Target, an AraC-type transcriptional regulator from Klebsiella pneumoniae: MLANDWRQPANQLTLSAASSLLLTHLIQHYSTVQWRLPTVTGGLAPGVKRHVLAWIDAHLDQPLTLADLAQQAGLSEFHFARMFRQSLNMAPHQYVMQQRMAKAQNLICHSALPLTEIALACGFSSPSHFSHRVKAATGLTPSQLRAAQRG

Starting design, a 91-residue minibinder: GPPEYVDRMLELLEALYERSGGRHSEEARALYQDIARHRDTADAATFDRFAGRILEYAAQYVGLSDEEYDALMDALAVLVARFDEALRARQ

In silico complex, binder last:
Amino acid sequence: MLANDWRQPANQLTLSAASSLLLTHLIQHYSTVQWRLPTVTGGLAPGVKRHVLAWIDAHLDQPLTLADLAQQAGLSEFHFARMFRQSLNMAPHQYVMQQRMAKAQNLICHSALPLTEIALACGFSSPSHFSHRVKAATGLTPSQLRAAQRG
Amino acid sequence: GPPEYVDRMLELLEALYERSGGRHSEEARALYQDIARHRDTADAATFDRFAGRILEYAAQYVGLSDEEYDALMDALAVLVARFDEALRARQ
């Protein structure tokens, strides 16, 4: 019997570190290749940006996919994601979630709508997920945040 | 030809999934299977779509730093450009 037993917890940690090094290596390899891509500067054209952001704000209560947003911009999905990142300094999904949370906080603080209706209006299908996201963003549950508005 | 670039894209997705700690396996598996089904048949539009979906997967589930996310975006841009070039050379 060979005595080459690898201790599994240390091996799993080592494998996780090796996976991280592999990802870094692949990214560095492809990002350091001297390749001239079509220059994409300035991000989304101002009119396109305005349209896409307005469309997002109007549809926060619905599932929004990268394909849906790219279609509104008249761009392919990958090109849209790149242009959006350059214009907004965040991924499209991150922007959508930011806007949903801003809308939720405004409605919690400035309306009498039931909290369940606010969650739905902001695209949350789970009351517990909604409460968790609000608490993570504000430090307060939706009920606590509403109560605190009495200032 | 183009299959080798699809294989590189699948390798990136696998690395991202492992970086996530294996979380959200249904999302990763569904994307992996969809890409793999097109290994030999993807056109330029299909390959671009998959690159975008990998970026969104990473943004939602992987927790990359801003620098890592931008490096991933650059790597995918190179793959998209090389795939398109290789596809045109086959015509």

The site is mostly helical. Binder helix 1 lies against target S19, L23 and L26, and helix 3 meets target L66, E77, F78 and H93. Helix 4 touches both target I27, Y30 and W35 and target F78, R82 and R85. Below, target residues are always labelled as such, and all others belong to the binder.

All structures and binding effects here are computed, not measured. Each mutant is built on the current lead, initially the starting design, and compared with it.

## Mutant 1: E68→P/Y69→F

In helix 4, E68 grazes target I27 and Y69 rests on target R85. With E68→P/Y69→F, the binder is predicted to hold the target less firmly. P68 has no stable contact, while F69 keeps target R85 and adds target A91. Proline may disturb the helix, though the missing tyrosine hydroxyl could also matter.

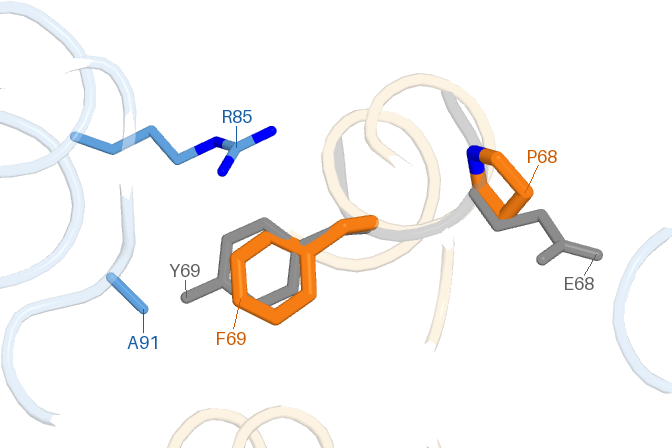
E68→P/Y69→F near target R85 and A91, with old side chains gray, new ones orange and target residues blue. Only one of the repeated predictions is pictured each time, with dashes for its possible hydrogen bonds; the text follows the consensus of the predictions, so the two can differ.

## Mutant 2: E14→R/A75→K

E14 in helix 1 has no consistent partner, and A75 in helix 4 touches target Y30. Once E14→R/A75→K is in place, modelled binding is tighter, making this the current lead. R14 lies against target D5, W6 and L15, and A28 also reaches target W6. Positions 8, 75 and 79 leave target Y30. Engaging the target's N-terminal helix plausibly outweighs that loss, but neither mutation can take sole credit.

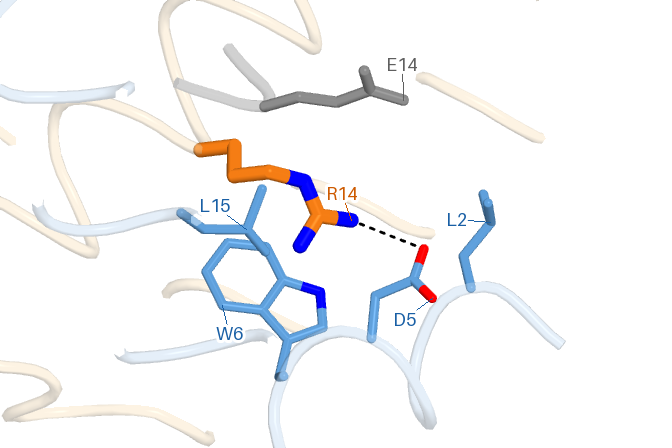
E14→R beside target L2, D5, W6 and L15.

## Mutant 3: E56→D/D74→E

E56 in helix 3 contacts target L66 and P92 and hydrogen-bonds to the backbone of target H93. D74 in helix 4 brushes target L37. E56→D/D74→E leaves the predicted hold looser. The shorter D56 bonds to the backbone of target L66 instead, E74 gains nothing, and D48 and R49 lose target E77. Both charges are preserved, so side-chain length is the likely issue.

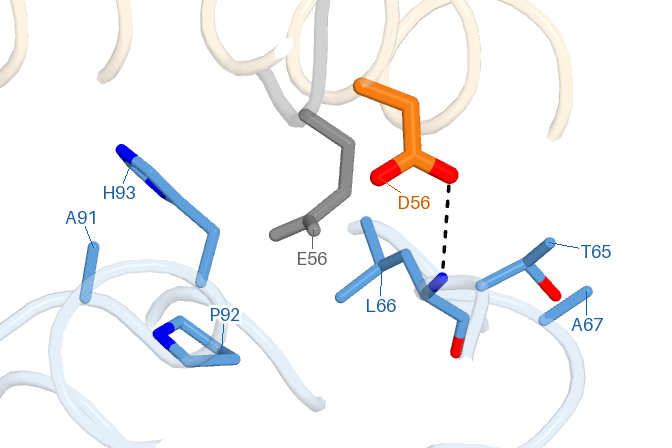
E56→D among target L66, P92 and H93.

## Mutant 4: R49→E/Q60→R

On helix 3, R49 leans on target E77 and Q60 on target H93. The R49→E/Q60→R change is computed to be neutral for binding, and it is not kept. Neither new residue holds a contact, but the binder shifts, bringing E56 to target T65 and A59 to target H93. These gains may offset the losses.

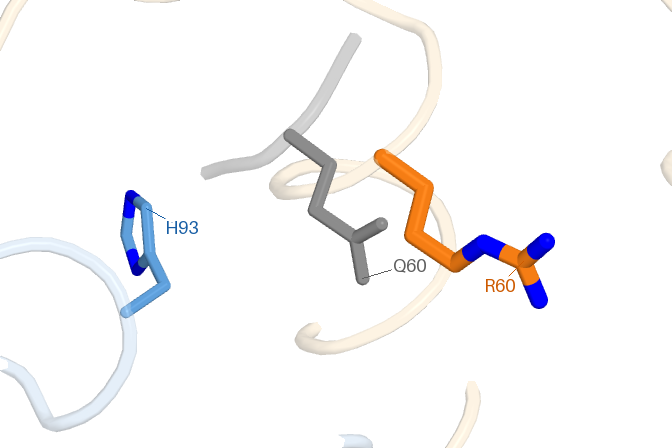
Q60→R near target H93.

## Mutant 5: R19→E/V80→S

The binder is changed by R19→E/V80→S, where R19 in helix 1 touches target L23 and V80 in helix 4 touches target F78. What follows is a predicted impairment. In a shifted pose, E19 keeps target L23 and hydrogen-bonds to target S20, but S80 hardly reaches target F78. Losing nonpolar cover on that ring is one plausible cost.

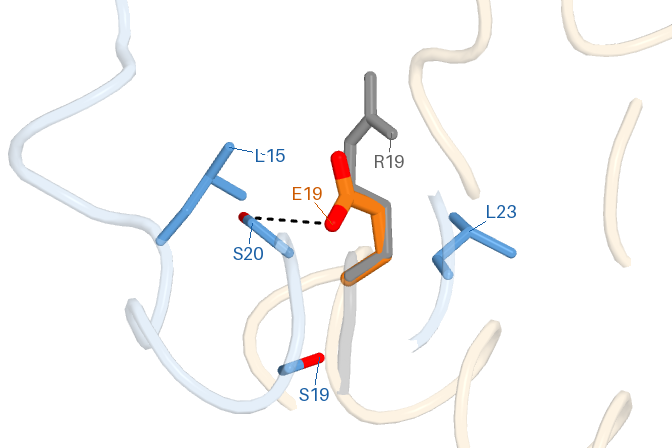
R19→E near target S19, S20 and L23, with the old binder laid onto the new pose.

## Mutant 6: M73→L

M73 in helix 4 lies along target R82 and R85. The prediction places M73→L far below the current lead. L73 keeps both arginines and adds target F78, yet the binder moves and loses contacts with target W6 and E77. Flexible, unbranched methionine probably fits a space that branched leucine cannot occupy without displacing the binder.

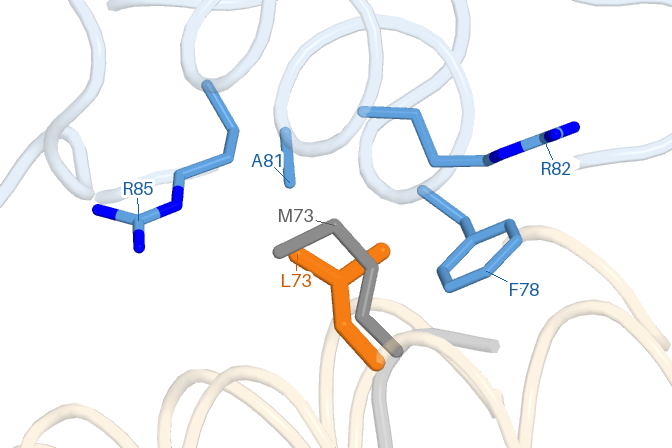
M73→L among target F78, A81, R82 and R85.

## Mutant 7: L64→S/E68→Q

Loop residue L64 skims target L23, and E68 now sits against target I27. With L64→S/E68→Q, the expected grip is weaker. Neither replacement keeps a contact, and the binder repositions, taking Y17, A28 and Y32 off target W6. L64 may help support the binder's fold, although the two mutations cannot be separated here.

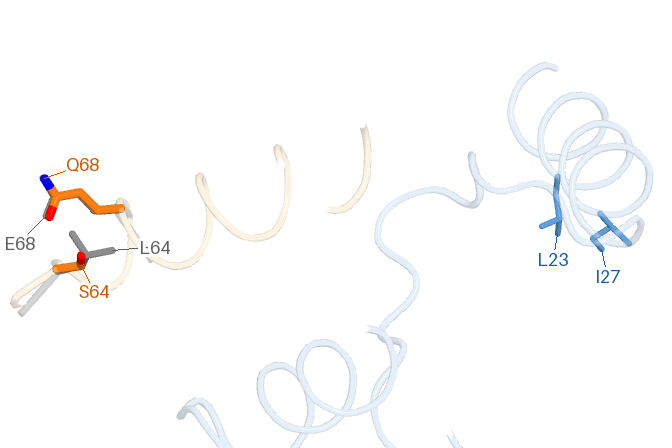
L64→S/E68→Q near target L23 and I27.

## Mutant 8: E56→D

E56, which touches target L66, P92 and H93, now changes alone. With E56→D in place, the binder is predicted to bind about as before, so E56 stays. D56 contacts target T65 and bonds to the backbone of target L66, but sits near the like charge of target E77. This suggests that the loss in mutant 3 comes from D74→E or from the combination.

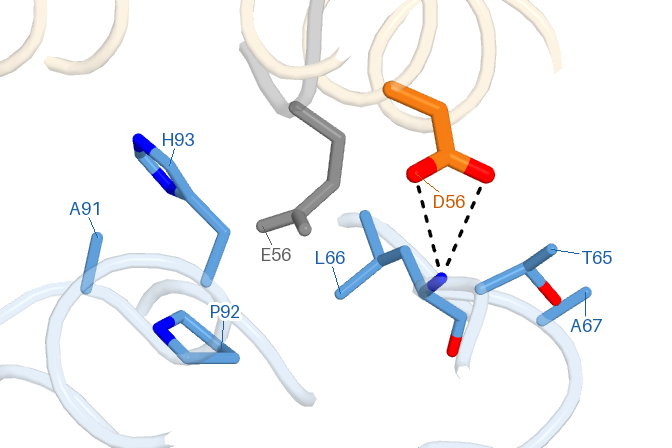
E56→D beside target T65, L66 and H93.

## Mutant 9: E18→D/A71→S

E18 in helix 1 spans target L15, S16 and S19, while A71 in helix 4 meets target I27. E18→D/A71→S leaves the modelled hold much as it was and is not kept. D18 retains only target S19, now with a hydrogen bond, and S71 still meets target I27. The bond may compensate for the reduced packing.

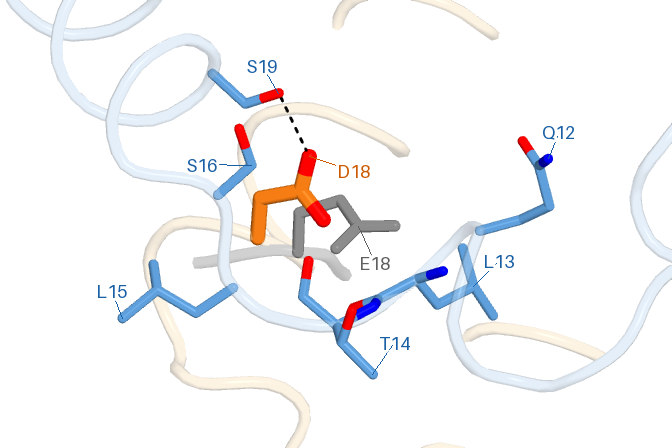
E18→D near target L15, S16 and S19.

## Mutant 10: G52→N/Q60→K

In helix 3, G52 lightly touches target L66 and F78, and Q60 contacts target H93. The G52→N/Q60→K change badly hurts predicted binding. The binder cannot be placed reliably, so there are no new contacts to interpret. Glycine may be needed where the helix passes close to the target.

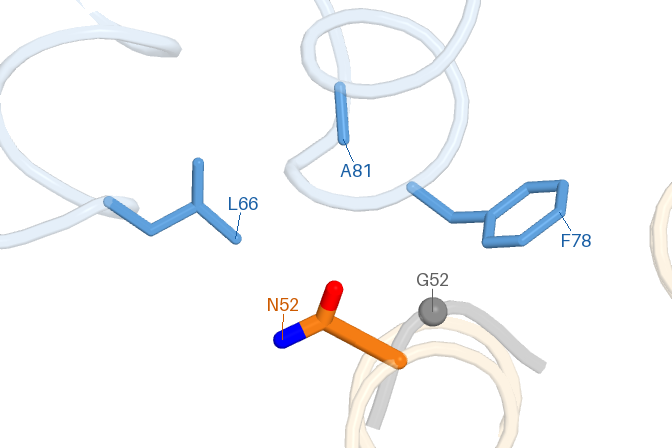
G52→N with target L66, F78 and A81.

## Mutant 11: A42→M/Q60→R

A42→M/Q60→R alters a loop alanine with no lasting target contact and the glutamine beside target H93. The computed result is no net effect, and the current lead stands. M42 finds no partner. R60 hydrogen-bonds to target H93, while E56 moves its bond from that residue's backbone to that of target L66, which looks like an even trade.

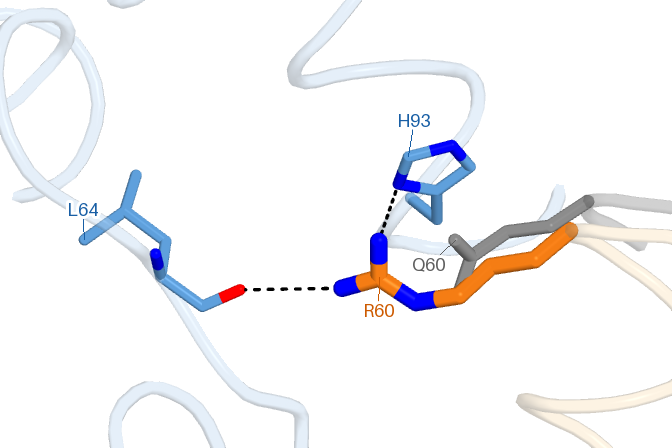
Q60→R near target L64 and H93.

## Mutant 12: R29→V/Y32→M

In helix 2, R29 has no regular partner and Y32 covers target L2 and W6. The prediction puts R29→V/Y32→M level with the current lead, which stays. V29 remains free, M32 keeps only target W6, and Y17 and A28 lose that tryptophan. The exact packing here appears flexible.

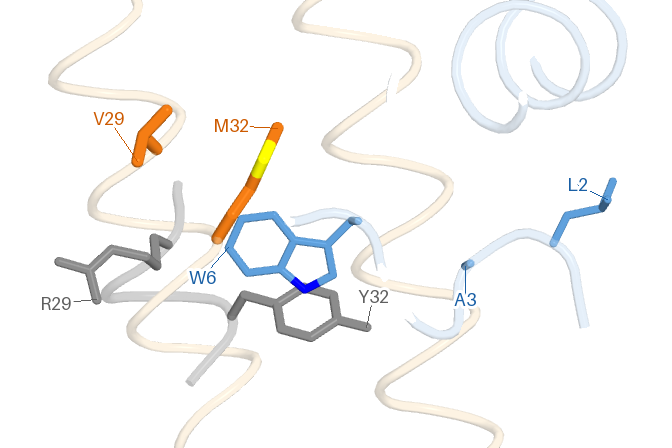
R29→V/Y32→M beside target L2, A3 and W6.

## Mutant 13: E18→D/L55→H

E18 contacts target L15, S16 and S19, and L55 in helix 3 presses on target F78. With E18→D/L55→H, the modelled binder holds less firmly. D18 makes only glancing contacts, H55 lies against target A81 and A91, and both it and V80 are off target F78. Since E18→D is tolerated in mutant 9, the more polar histidine is the likelier cause.

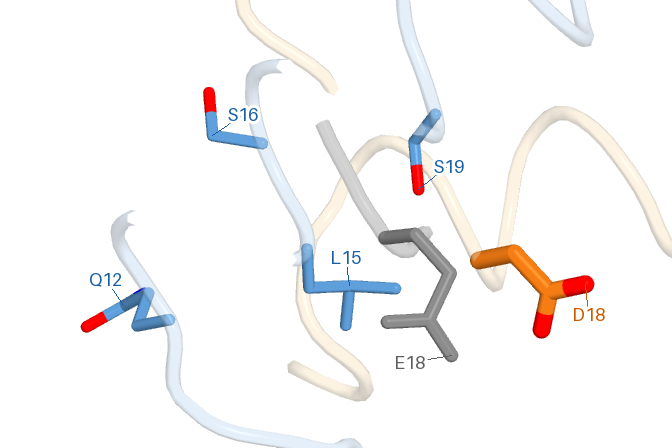
E18→D near target Q12, L15, S16 and S19.

## Mutant 14: D70→N

D70 in helix 4 forms a salt bridge with target R85. Once D70→N is made, predicted binding is tighter, and this becomes the current lead. A backbone hydrogen bond links N70 to target R85. The binder resettles, gaining contacts with target T65, H93 and Q94, while D48 loses its bonds to the backbone of target E77 and F78. The neutral amide may permit a better overall fit than the salt bridge allows.

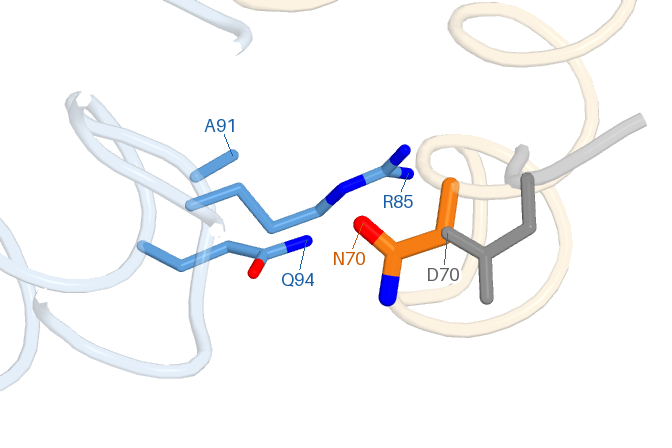
D70→N with target R85, A91 and Q94.

## Mutant 15: R53→K/E56→R

On helix 3, R53 only just reaches target E77, and E56 now rests on target T65 and L66. R53→K/E56→R leaves the computed hold tighter, and both mutations join the current lead. K53 remains marginal, whereas R56 lies along target L66 and A67 and forms a salt bridge with target E77. Charge complementarity at position 56 is the likely reason, though that mutation is not tested alone.

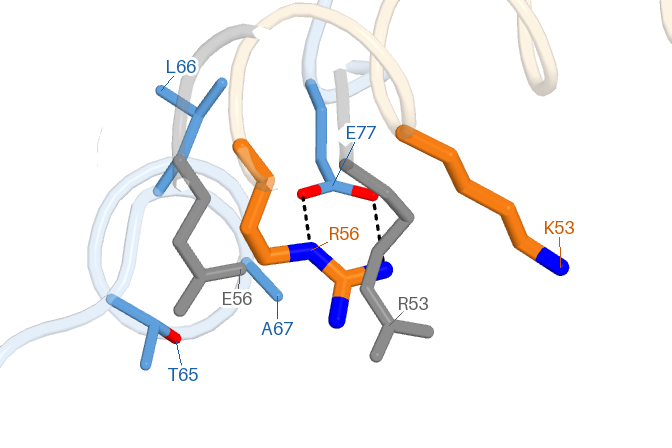
R53→K/E56→R beside target T65, L66, A67 and E77.

## Mutant 16: G52→N

G52 sits just within reach of target L66, E77 and F78. The G52→N change alone severely hurts predicted binding. Again, no trustworthy arrangement of the complex emerges. Asparagine is enough to do the damage without Q60→K, probably because its side chain has no room.

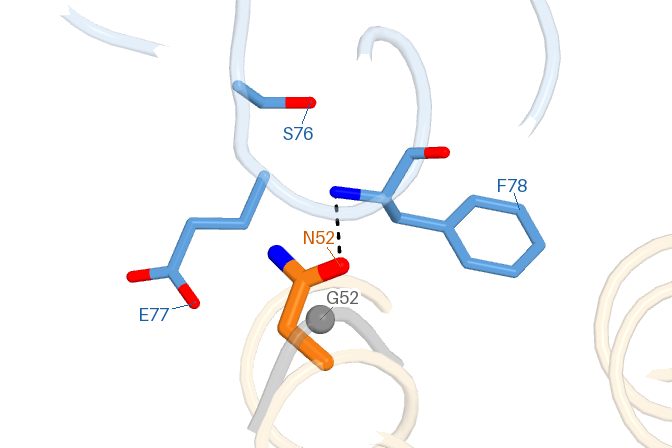
G52→N with target S76, E77 and F78.

## Mutant 17: G21→R/L76→F

G21→R/L76→F replaces a loop glycine with no stable contact and a helix 4 leucine that touches target F78. No net effect is predicted, and neither is retained. R21 brushes target Q12, and F76 stays against target F78. Either hydrophobic side chain seems to serve at position 76.

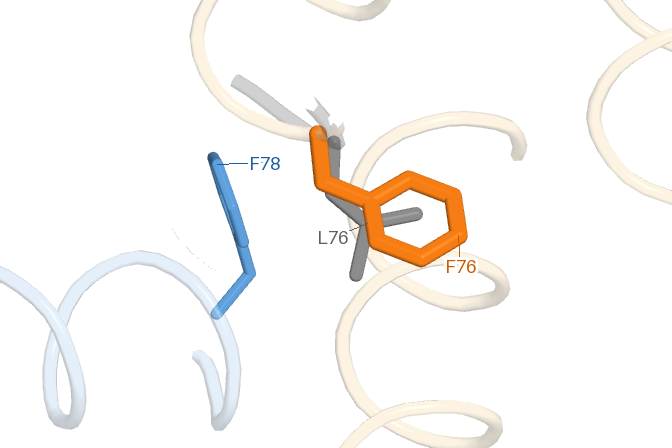
L76→F beside target F78.

## Mutant 18: R14→E/Y32→F

R14 rests on target W6, and Y32 on target A3 and W6. Modelling places R14→E/Y32→F level with the current lead, which is unchanged. Both replacements preserve those contacts. Packing apparently matters more here than charge or a hydroxyl, which cautions against crediting the gain in mutant 2 to arginine's charge.

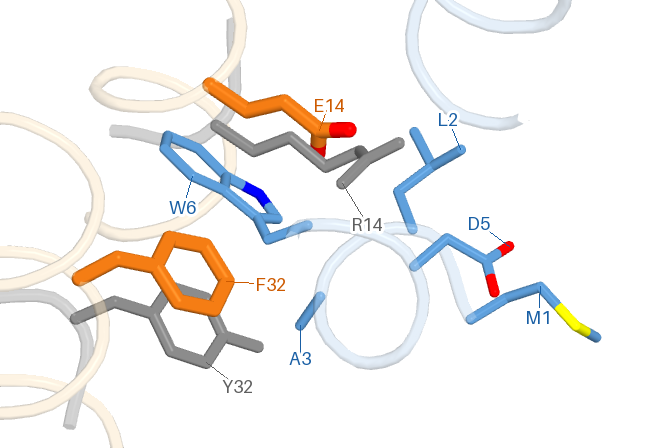
R14→E/Y32→F near target A3, D5 and W6.

## What the predictions favor

The best design carries E14→R/R53→K/E56→R/D70→N/A75→K and is predicted to bind far better than the starting design.

Final sequence: GPPEYVDRMLELLRALYERSGGRHSEEARALYQDIARHRDTADAATFDRFAGKILRYAAQYVGLSDEEYNALMDKLAVLVARFDEALRARQ

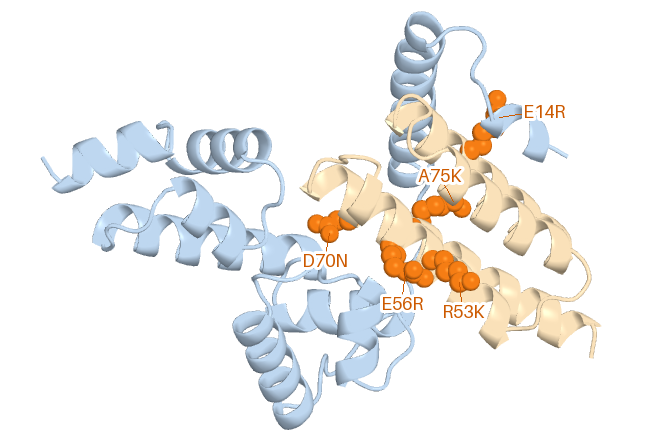
The final complex, with the target pale blue, the binder pale orange and side chains that differ from the start as orange spheres.

The predictions favor nonpolar cover around target F78, supplied by A51, L55, V80 and leucine or phenylalanine at 76, with D48 hydrogen-bonding to target S76 nearby. They favor glycine at 52, methionine at 73 against target R82 and R85, and neutral asparagine over aspartate at 70. Arginine at 56, introduced together with lysine at 53, appears to suit target E77. Positions 14, 17, 28 and 32 pack around target W6, a more forgiving patch that accepts either charge at 14 and several bulky side chains at 32.

The clearest things to avoid are asparagine at 52 and leucine at 73, each of which causes a large predicted loss alone. Paired mutations also argue, less conclusively, against polar residues at 55, 64 and 80, glutamate at 74 and proline at 68.